# Side-chain substitutions in a minibinder against ribosomal protein bS6

The target was the small ribosomal subunit protein bS6 from Phytoplasma.

Target sequence: MKEYELMYIIKPNISLEKAQEIVENLNKNFLKNKDINYFEEITSTPVELKELAYPIKKFKQGYYVQSTIKADNTFVEKFNQLMKITEEIIRFLIIKK

Starting binder sequence: EEEEEFDFEFIFTEDDYDPFDLINLAIFFALVYYSKKGVKKEKVLKLFYKLARKLLGPKGVKNPEELIEKGLKELERRLQ

Structure prediction before any mutation:
Amino acid sequence: MKEYELMYIIKPNISLEKAQEIVENLNKNFLKNKDINYFEEITSTPVELKELAYPIKKFKQGYYVQSTIKADNTFVEKFNQLMKITEEIIRFLIIKK
Amino acid sequence: EEEEEFDFEFIFTEDDYDPFDLINLAIFFALVYYSKKGVKKEKVLKLFYKLARKLLGPKGVKNPEELIEKGLKELERRLQ
């Protein structure tokens, strides 16, 4: 079991409520995956619309989300897959501690 | 000296991100770290530098120091 920092940016042209719903659904998907087994918690920063240091696809803002999860090493590929299929996510990063 | 506090065993990003996207993410990580731990500004700048170099290395950026320096200035401005 290792601790991961998950960071992703949601496009700004949706409502805060929709962005929060996306985060909730992603967290539920992380928790449902029994192949990741025995992680005990996921914590996320509040969803906040923030200005980007450099524009991404002409967006000057984005909803920043940081989450921490304990999981085994199979989580990295699951995270990557979920990020790639979630249209609203414009950029993501995962760091293993 | 302080490298132990910034132990990044694994970093995963999408292959097609351009260098500016990676700098955006590195700045974001540094700001979250700063807000959570109440650490000194110098530590946060060092963290950003190490993360940015690690992210840019695989991309084969011609002059990563120039991008990193610009990112440091932007981060420093946001740390106030």

All structures and changes in binding described here came from computation, not experiment.

## 1. E9→Y

Binder E9, in the strand, packed against target K96 and shared a backbone hydrogen bond with it. What E9→Y did to predicted binding was weaken it. No reliable pose emerged, so contacts could not explain the loss, and the starting design remained the current lead.

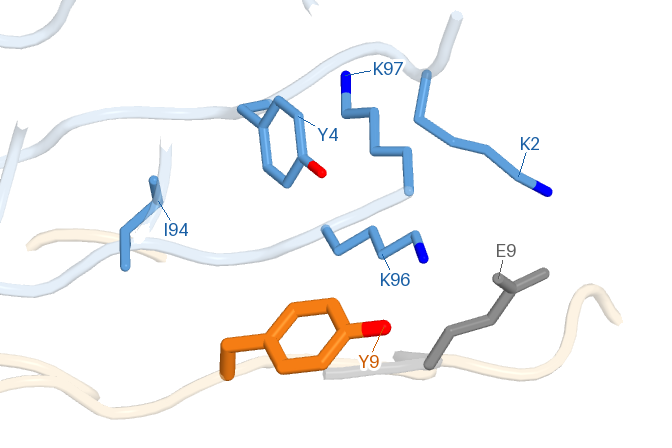
E9→Y overlaid on the earlier pose near target K96 and K97, with the old side chain gray, the new one orange and target residues blue. Each close-up shows one of several predicted models, with close polar atoms joined by dashes; the discussion ignores those that don't recur across predictions.

## 2. F10→E

Binder F10 packed against target V76 and K96 and paired with the K96 backbone. The F10→E mutant was predicted to bind better and became the current lead. Glutamate kept only the backbone bond, while binder F6 gained contacts with target E5, I95 and K97. An acid may suit this lysine-bearing edge, although no salt bridge appeared.

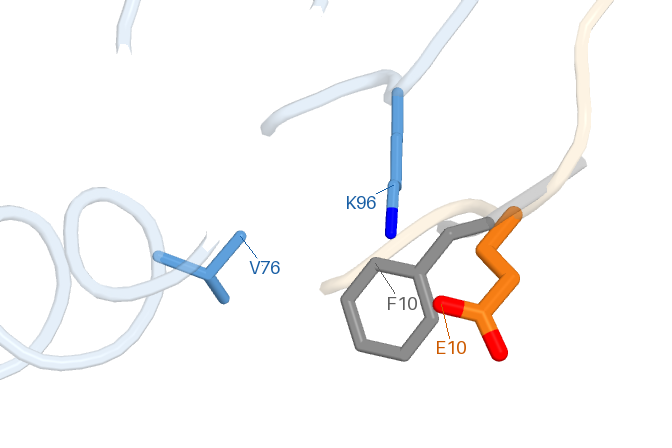
F10→E with target V76 and K96.

## 3. F12→W + N24→Q + L25→I + F29→Y

Binder F12 lay against target V76 and I94. In the first helix, N24 bonded to the backbone of target A53 and Y54, L25 touched target I9 and R91–L93, and F29 touched target E5, M7 and I95. This mutant looked like an improvement in the model and became the current lead.

The larger W12 also reached target Y4 and K96, and Q24 added target L52. I25 settled on target M7 and L93, and Y29 hydrogen-bonded to target E5. Broader packing and the new bond plausibly helped, but this mutant could not separate their contributions.

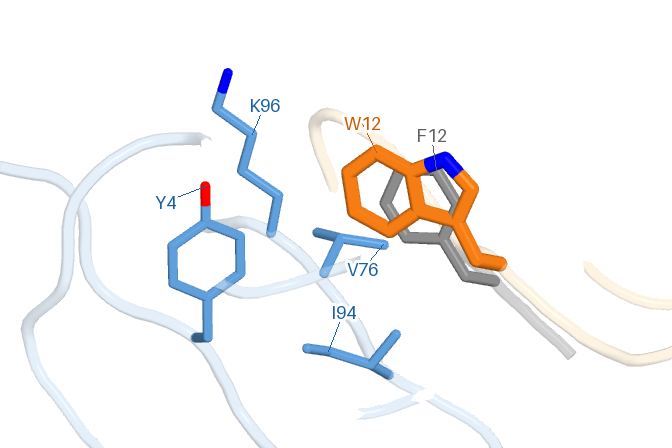
F12→W with target Y4, V76, I94 and K96.

## 4. D7→L + E10→Q + F20→V + L55→I

Binder D7 and L55 grazed target K97 and L93 respectively, E10 paired with the target K96 backbone, and F20 rested on target Y54. What these substitutions did to computed binding was weaken it greatly. All four sites kept their contacts, although binder F28 left target K50 and L52. Removing two acids near target lysines may have contributed.

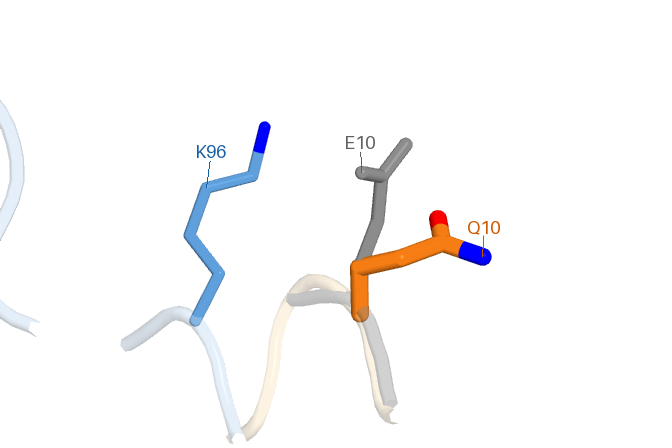
E10→Q with target K96.

## 5. W12→F + Y17→S + Q24→N + I25→L

Three of these substitutions restored starting residues, replacing W12 on target Y4, V76, I94 and K96, Q24 on the target L52–I56 loop, and I25 on target M7 and L93. Binder Y17 packed on target R91 and F92 and bonded to the F92 backbone. The mutant was predicted to bind about equally, and the current lead was retained.

F12 lost target Y4 and K96, and S17 only brushed target R91. However, L25 added target I9 and Y64, and binder E14 formed a salt bridge with target R91, so gains may have offset losses.

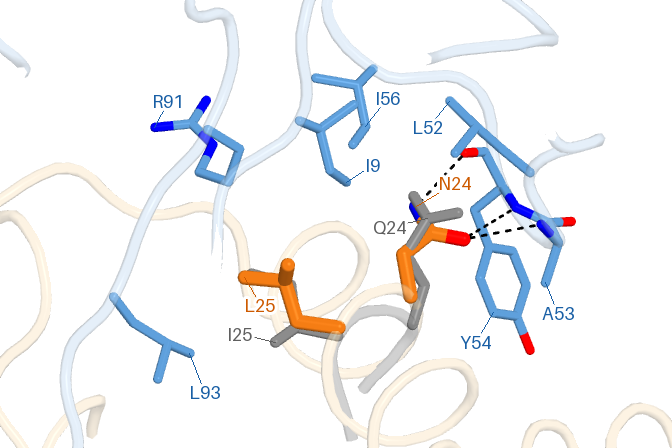
Q24→N + I25→L with target I9, L52, Y54, I56 and L93.

## 6. E9→Y

This substitution was repeated in the current lead, where E9 still packed and paired with target K96. The mutant looked like a large step backward in the model. Y9 kept the backbone bond but packed on target K97 instead. The loss of negative charge beside two lysines was a plausible cause.

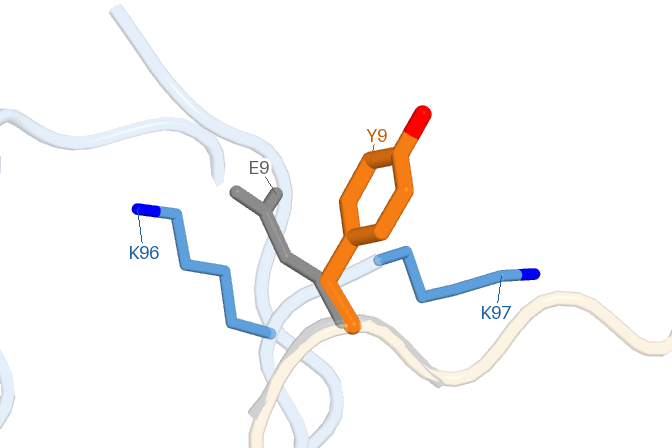
E9→Y with target K96 and K97.

## 7. Y17→W + F20→W + I25→E + V32→Q

Binder Y17 held target R91 and F92, F20 touched target Y54, I25 touched target M7 and L93, and V32 touched target T45 and Q66. The effect on predicted binding was to weaken it severely. W17 lost the bond to target F92, and W20 made no stable contact. E25 hydrogen-bonded to target Y54 and Y64, and Q32 to target Q66, but these bonds may not have repaid placing a charge on a hydrophobic patch.

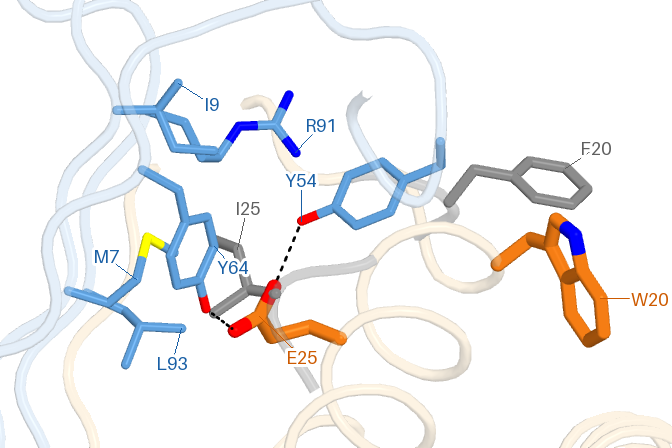
I25→E + F20→W with target M7, Y54, Y64 and L93.

## 8. Y29→F

Binder Y29 hydrogen-bonded to target E5 and packed on target E5, M7 and Q66. The Y29→F mutant was expected to bind far worse. The ring still touched target E5 and M7 and exchanged Q66 for I95, but the bond disappeared. Because only a hydroxyl was removed, that bond probably mattered, suggesting that Y29 contributed to the gain in mutant 3.

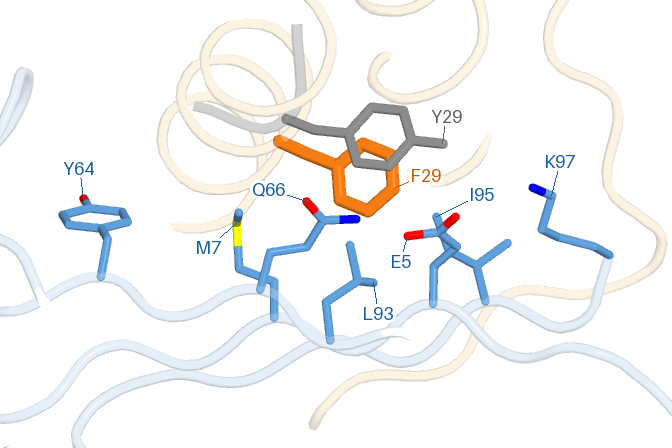
Y29→F with target E5, M7, Q66 and I95.

## 9. W12→Y + Y17→S + F20→Y + F28→G

Binder W12 spanned target Y4, V76, I94 and K96, Y17 held target R91 and F92, F20 touched target Y54, and F28 packed on target K50, L52 and Y64. Computationally, this mutant was a major setback. Y20 kept its contact, but Y12 covered less, and S17 and G28 scarcely reached the target. Since mutant 5 had tolerated S17 and a smaller ring at 12, suspicion fell on glycine, which removes packing and destabilizes helices.

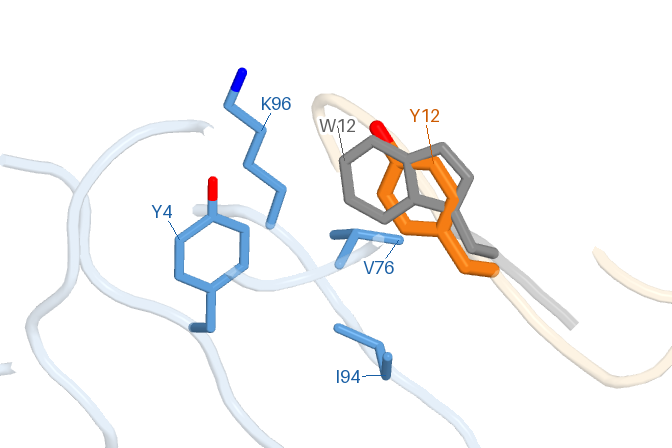
W12→Y with target Y4, V76, I94 and K96.

## 10. D21→Y

Binder D21, in the first helix, formed a salt bridge with target R91 and also touched target I56. What D21→Y did to modelled binding was weaken it sharply. Tyrosine touched both residues but could not form the salt bridge, suggesting that packing was no replacement for charge.

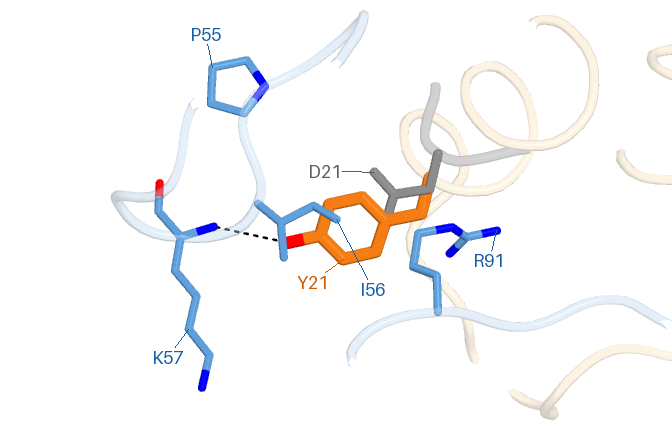
D21→Y with target I56 and R91.

## 11. F8→Y + D21→Q + F28→M + V32→E

Binder F8 touched target I95, D21 paired with target R91, F28 lay on target K50, L52 and Y64, and V32 met target T45 and Q66. The mutant was predicted to bind much worse. Y8 and M28 kept their partners, whereas E32 lost target Q66. Q21 gained a bond to the target P55 backbone but gave up the salt bridge, one possible cause among several.

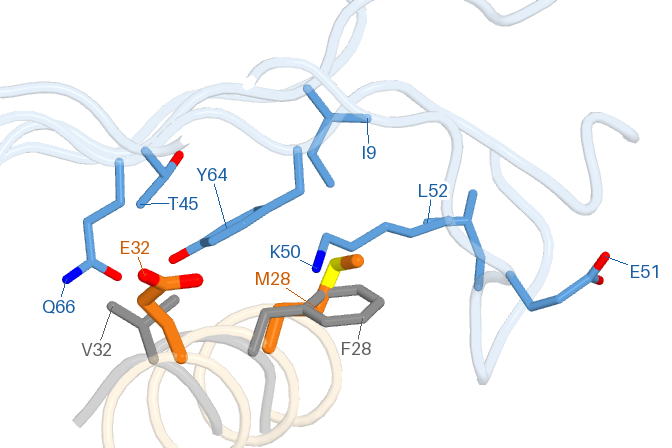
F28→M + V32→E with target T45, K50, L52, Y64 and Q66.

## 12. D21→Q

Here the aspartate bridging to target R91 was replaced alone. The mutant looked like a substantial step backward in the prediction. Q21 still hydrogen-bonded to target R91, but as a neutral partner. With both tyrosine and glutamine disfavored, the position appeared to need its negative charge.

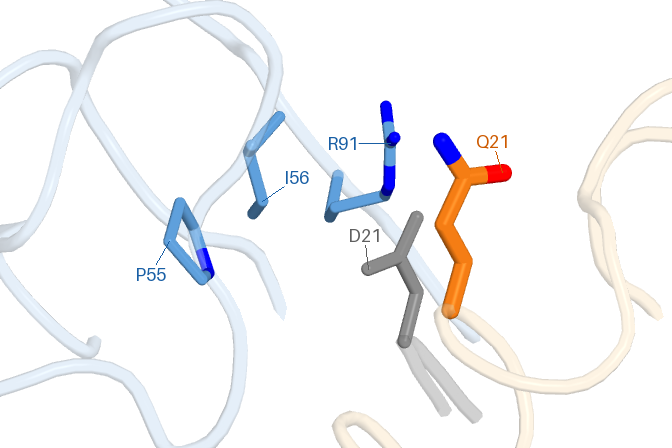
D21→Q with target P55, I56 and R91.

## 13. D7→W + E9→R + I23→W + E74→I

Binder D7 grazed target K97, E9 paired with target K96, I23 touched target Y54, and E74 touched target A53. The effect on computed binding was to weaken it greatly. No dependable pose was obtained, so any explanation was tentative, though three acids had been removed and an arginine placed near target lysines.

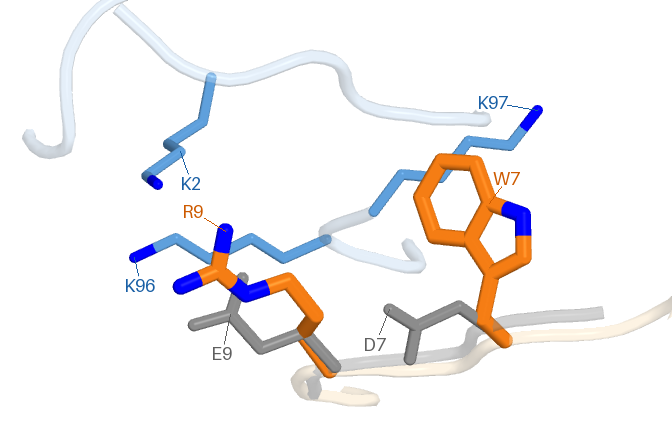
E9→R + D7→W with target K2, K96 and K97.

## 14. I11→V + I23→M + G71→A + R78→K

Binder I11 packed on target I95, I23 and more faintly G71 touched target Y54, and R78 bonded to the target E51 backbone. The mutant was expected to bind far worse. V11 shifted to target L93, and the other three made no lasting contact. Several modest losses may have accumulated despite the conservative chemistry.

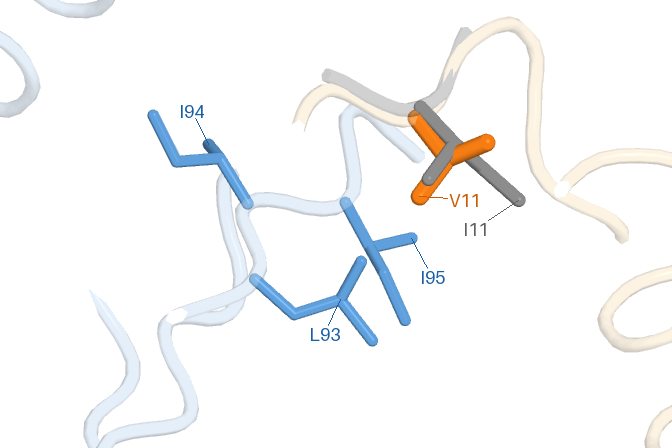
I11→V with target L93, I94 and I95.

## 15. E9→P

Binder E9 supplied both an acid and a backbone bond beside target K96. In the model, E9→P looked like a step backward. The bond vanished, consistent with proline's lack of an amide hydrogen, and P9 hardly touched the target. Binder E10 formed a salt bridge with target K96, perhaps cushioning the loss.

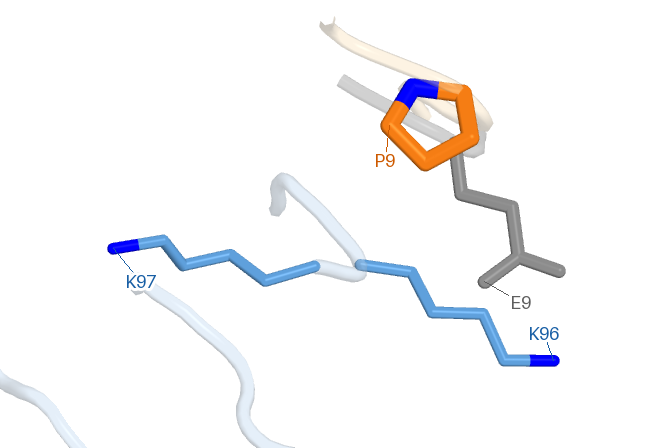
E9→P with target K96 and K97.

## 16. E9→R

This substitution reversed the charge of the binder residue lying against target K96. What it did to predicted binding was weaken it. R9 lost the backbone bond and packed on target K97, while binder E10 again bridged to target K96. Every replacement tried for E9 removed the acid and fared worse, supporting an electrostatic role.

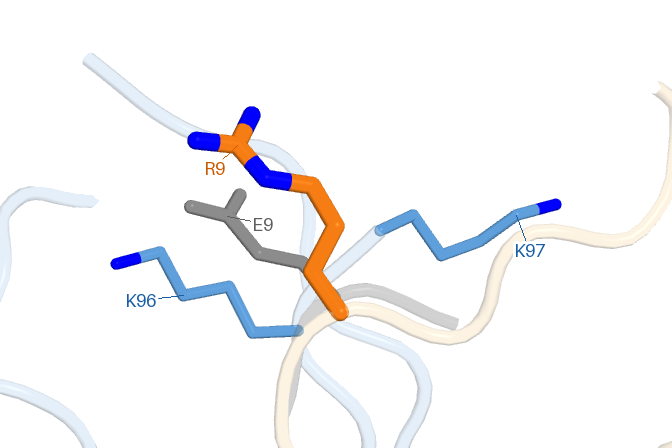
E9→R with target K96 and K97.

## 17. I11→V + W12→E + T13→A + F28→G

Binder I11 touched target I95, T13 grazed target F92 and L93, and W12 and F28 covered the patches around target V76 and Y64 respectively. The mutant was predicted to bind much worse. V11 and A13 lost no contacts, but E12 retained only its backbone bond to target I94, and G28 made only faint contact. Stripping out two large aromatic side chains was the likeliest cause.

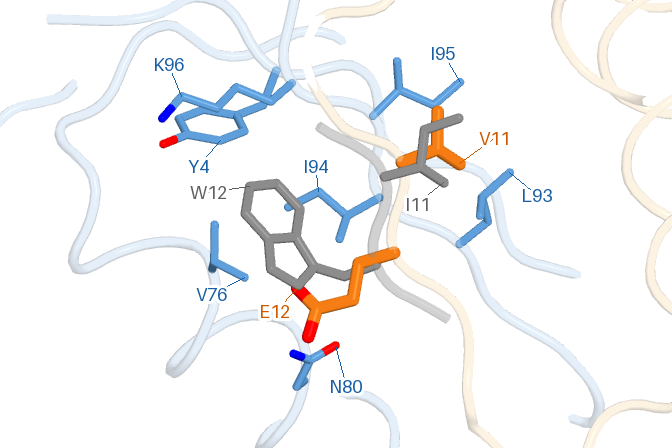
W12→E + I11→V with target Y4, V76, L93, I94 and I95.

## 18. Y17→F

Binder Y17, in the loop before the first helix, packed on target R91 and F92 and bonded to the F92 backbone. The Y17→F mutant looked like a large setback in the model. F17 made no persistent contact, suggesting that the hydroxyl anchored the ring. Serine may have been tolerated in mutant 5 because it left no unanchored ring, or because other changes compensated.

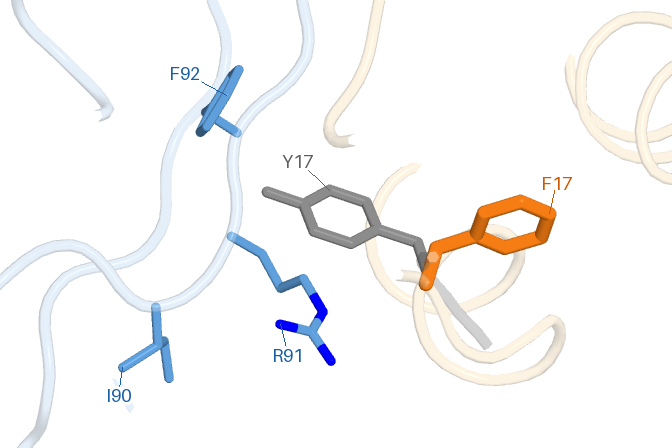
Y17→F with target I90, R91 and F92.

## The resulting design and the target's preferences

The best design was mutant 3, carrying F10→E + F12→W + N24→Q + L25→I + F29→Y. It had a confidently modelled interface and was predicted to bind far better than the starting design.

Final binder sequence: EEEEEFDFEEIWTEDDYDPFDLIQIAIFYALVYYSKKGVKKEKVLKLFYKLARKLLGPKGVKNPEELIEKGLKELERRLQ

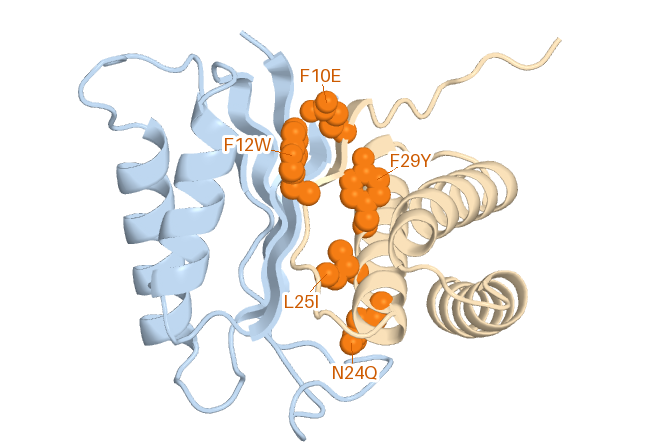
The final complex, with the target pale blue, the binder pale orange and side chains differing from the start as orange spheres.

The predictions favored a binder strand paired with target I94 and K96, carrying glutamates at 9 and 10. On the binder's first helix, they favored D21 for a salt bridge with target R91 and Y29 for a hydrogen bond with target E5. In the preceding loop, they preferred Y17, bonded to the target F92 backbone, over phenylalanine.

Evidence from combined substitutions was less direct. It favored an aromatic residue at binder position 12 against target V76 and I94, an amide at 24 against the target A53–Y54 backbone, isoleucine or leucine at 25 against target M7 and L93, and a large hydrophobic residue at 28 against target L52 and Y64.

The changes to avoid, on these predictions, were removing the acids at binder positions 9 and 21 and deleting only the hydroxyl of Y17 or Y29. Placing a charge at 12 or 25, or glycine at 28, was probably also unfavorable.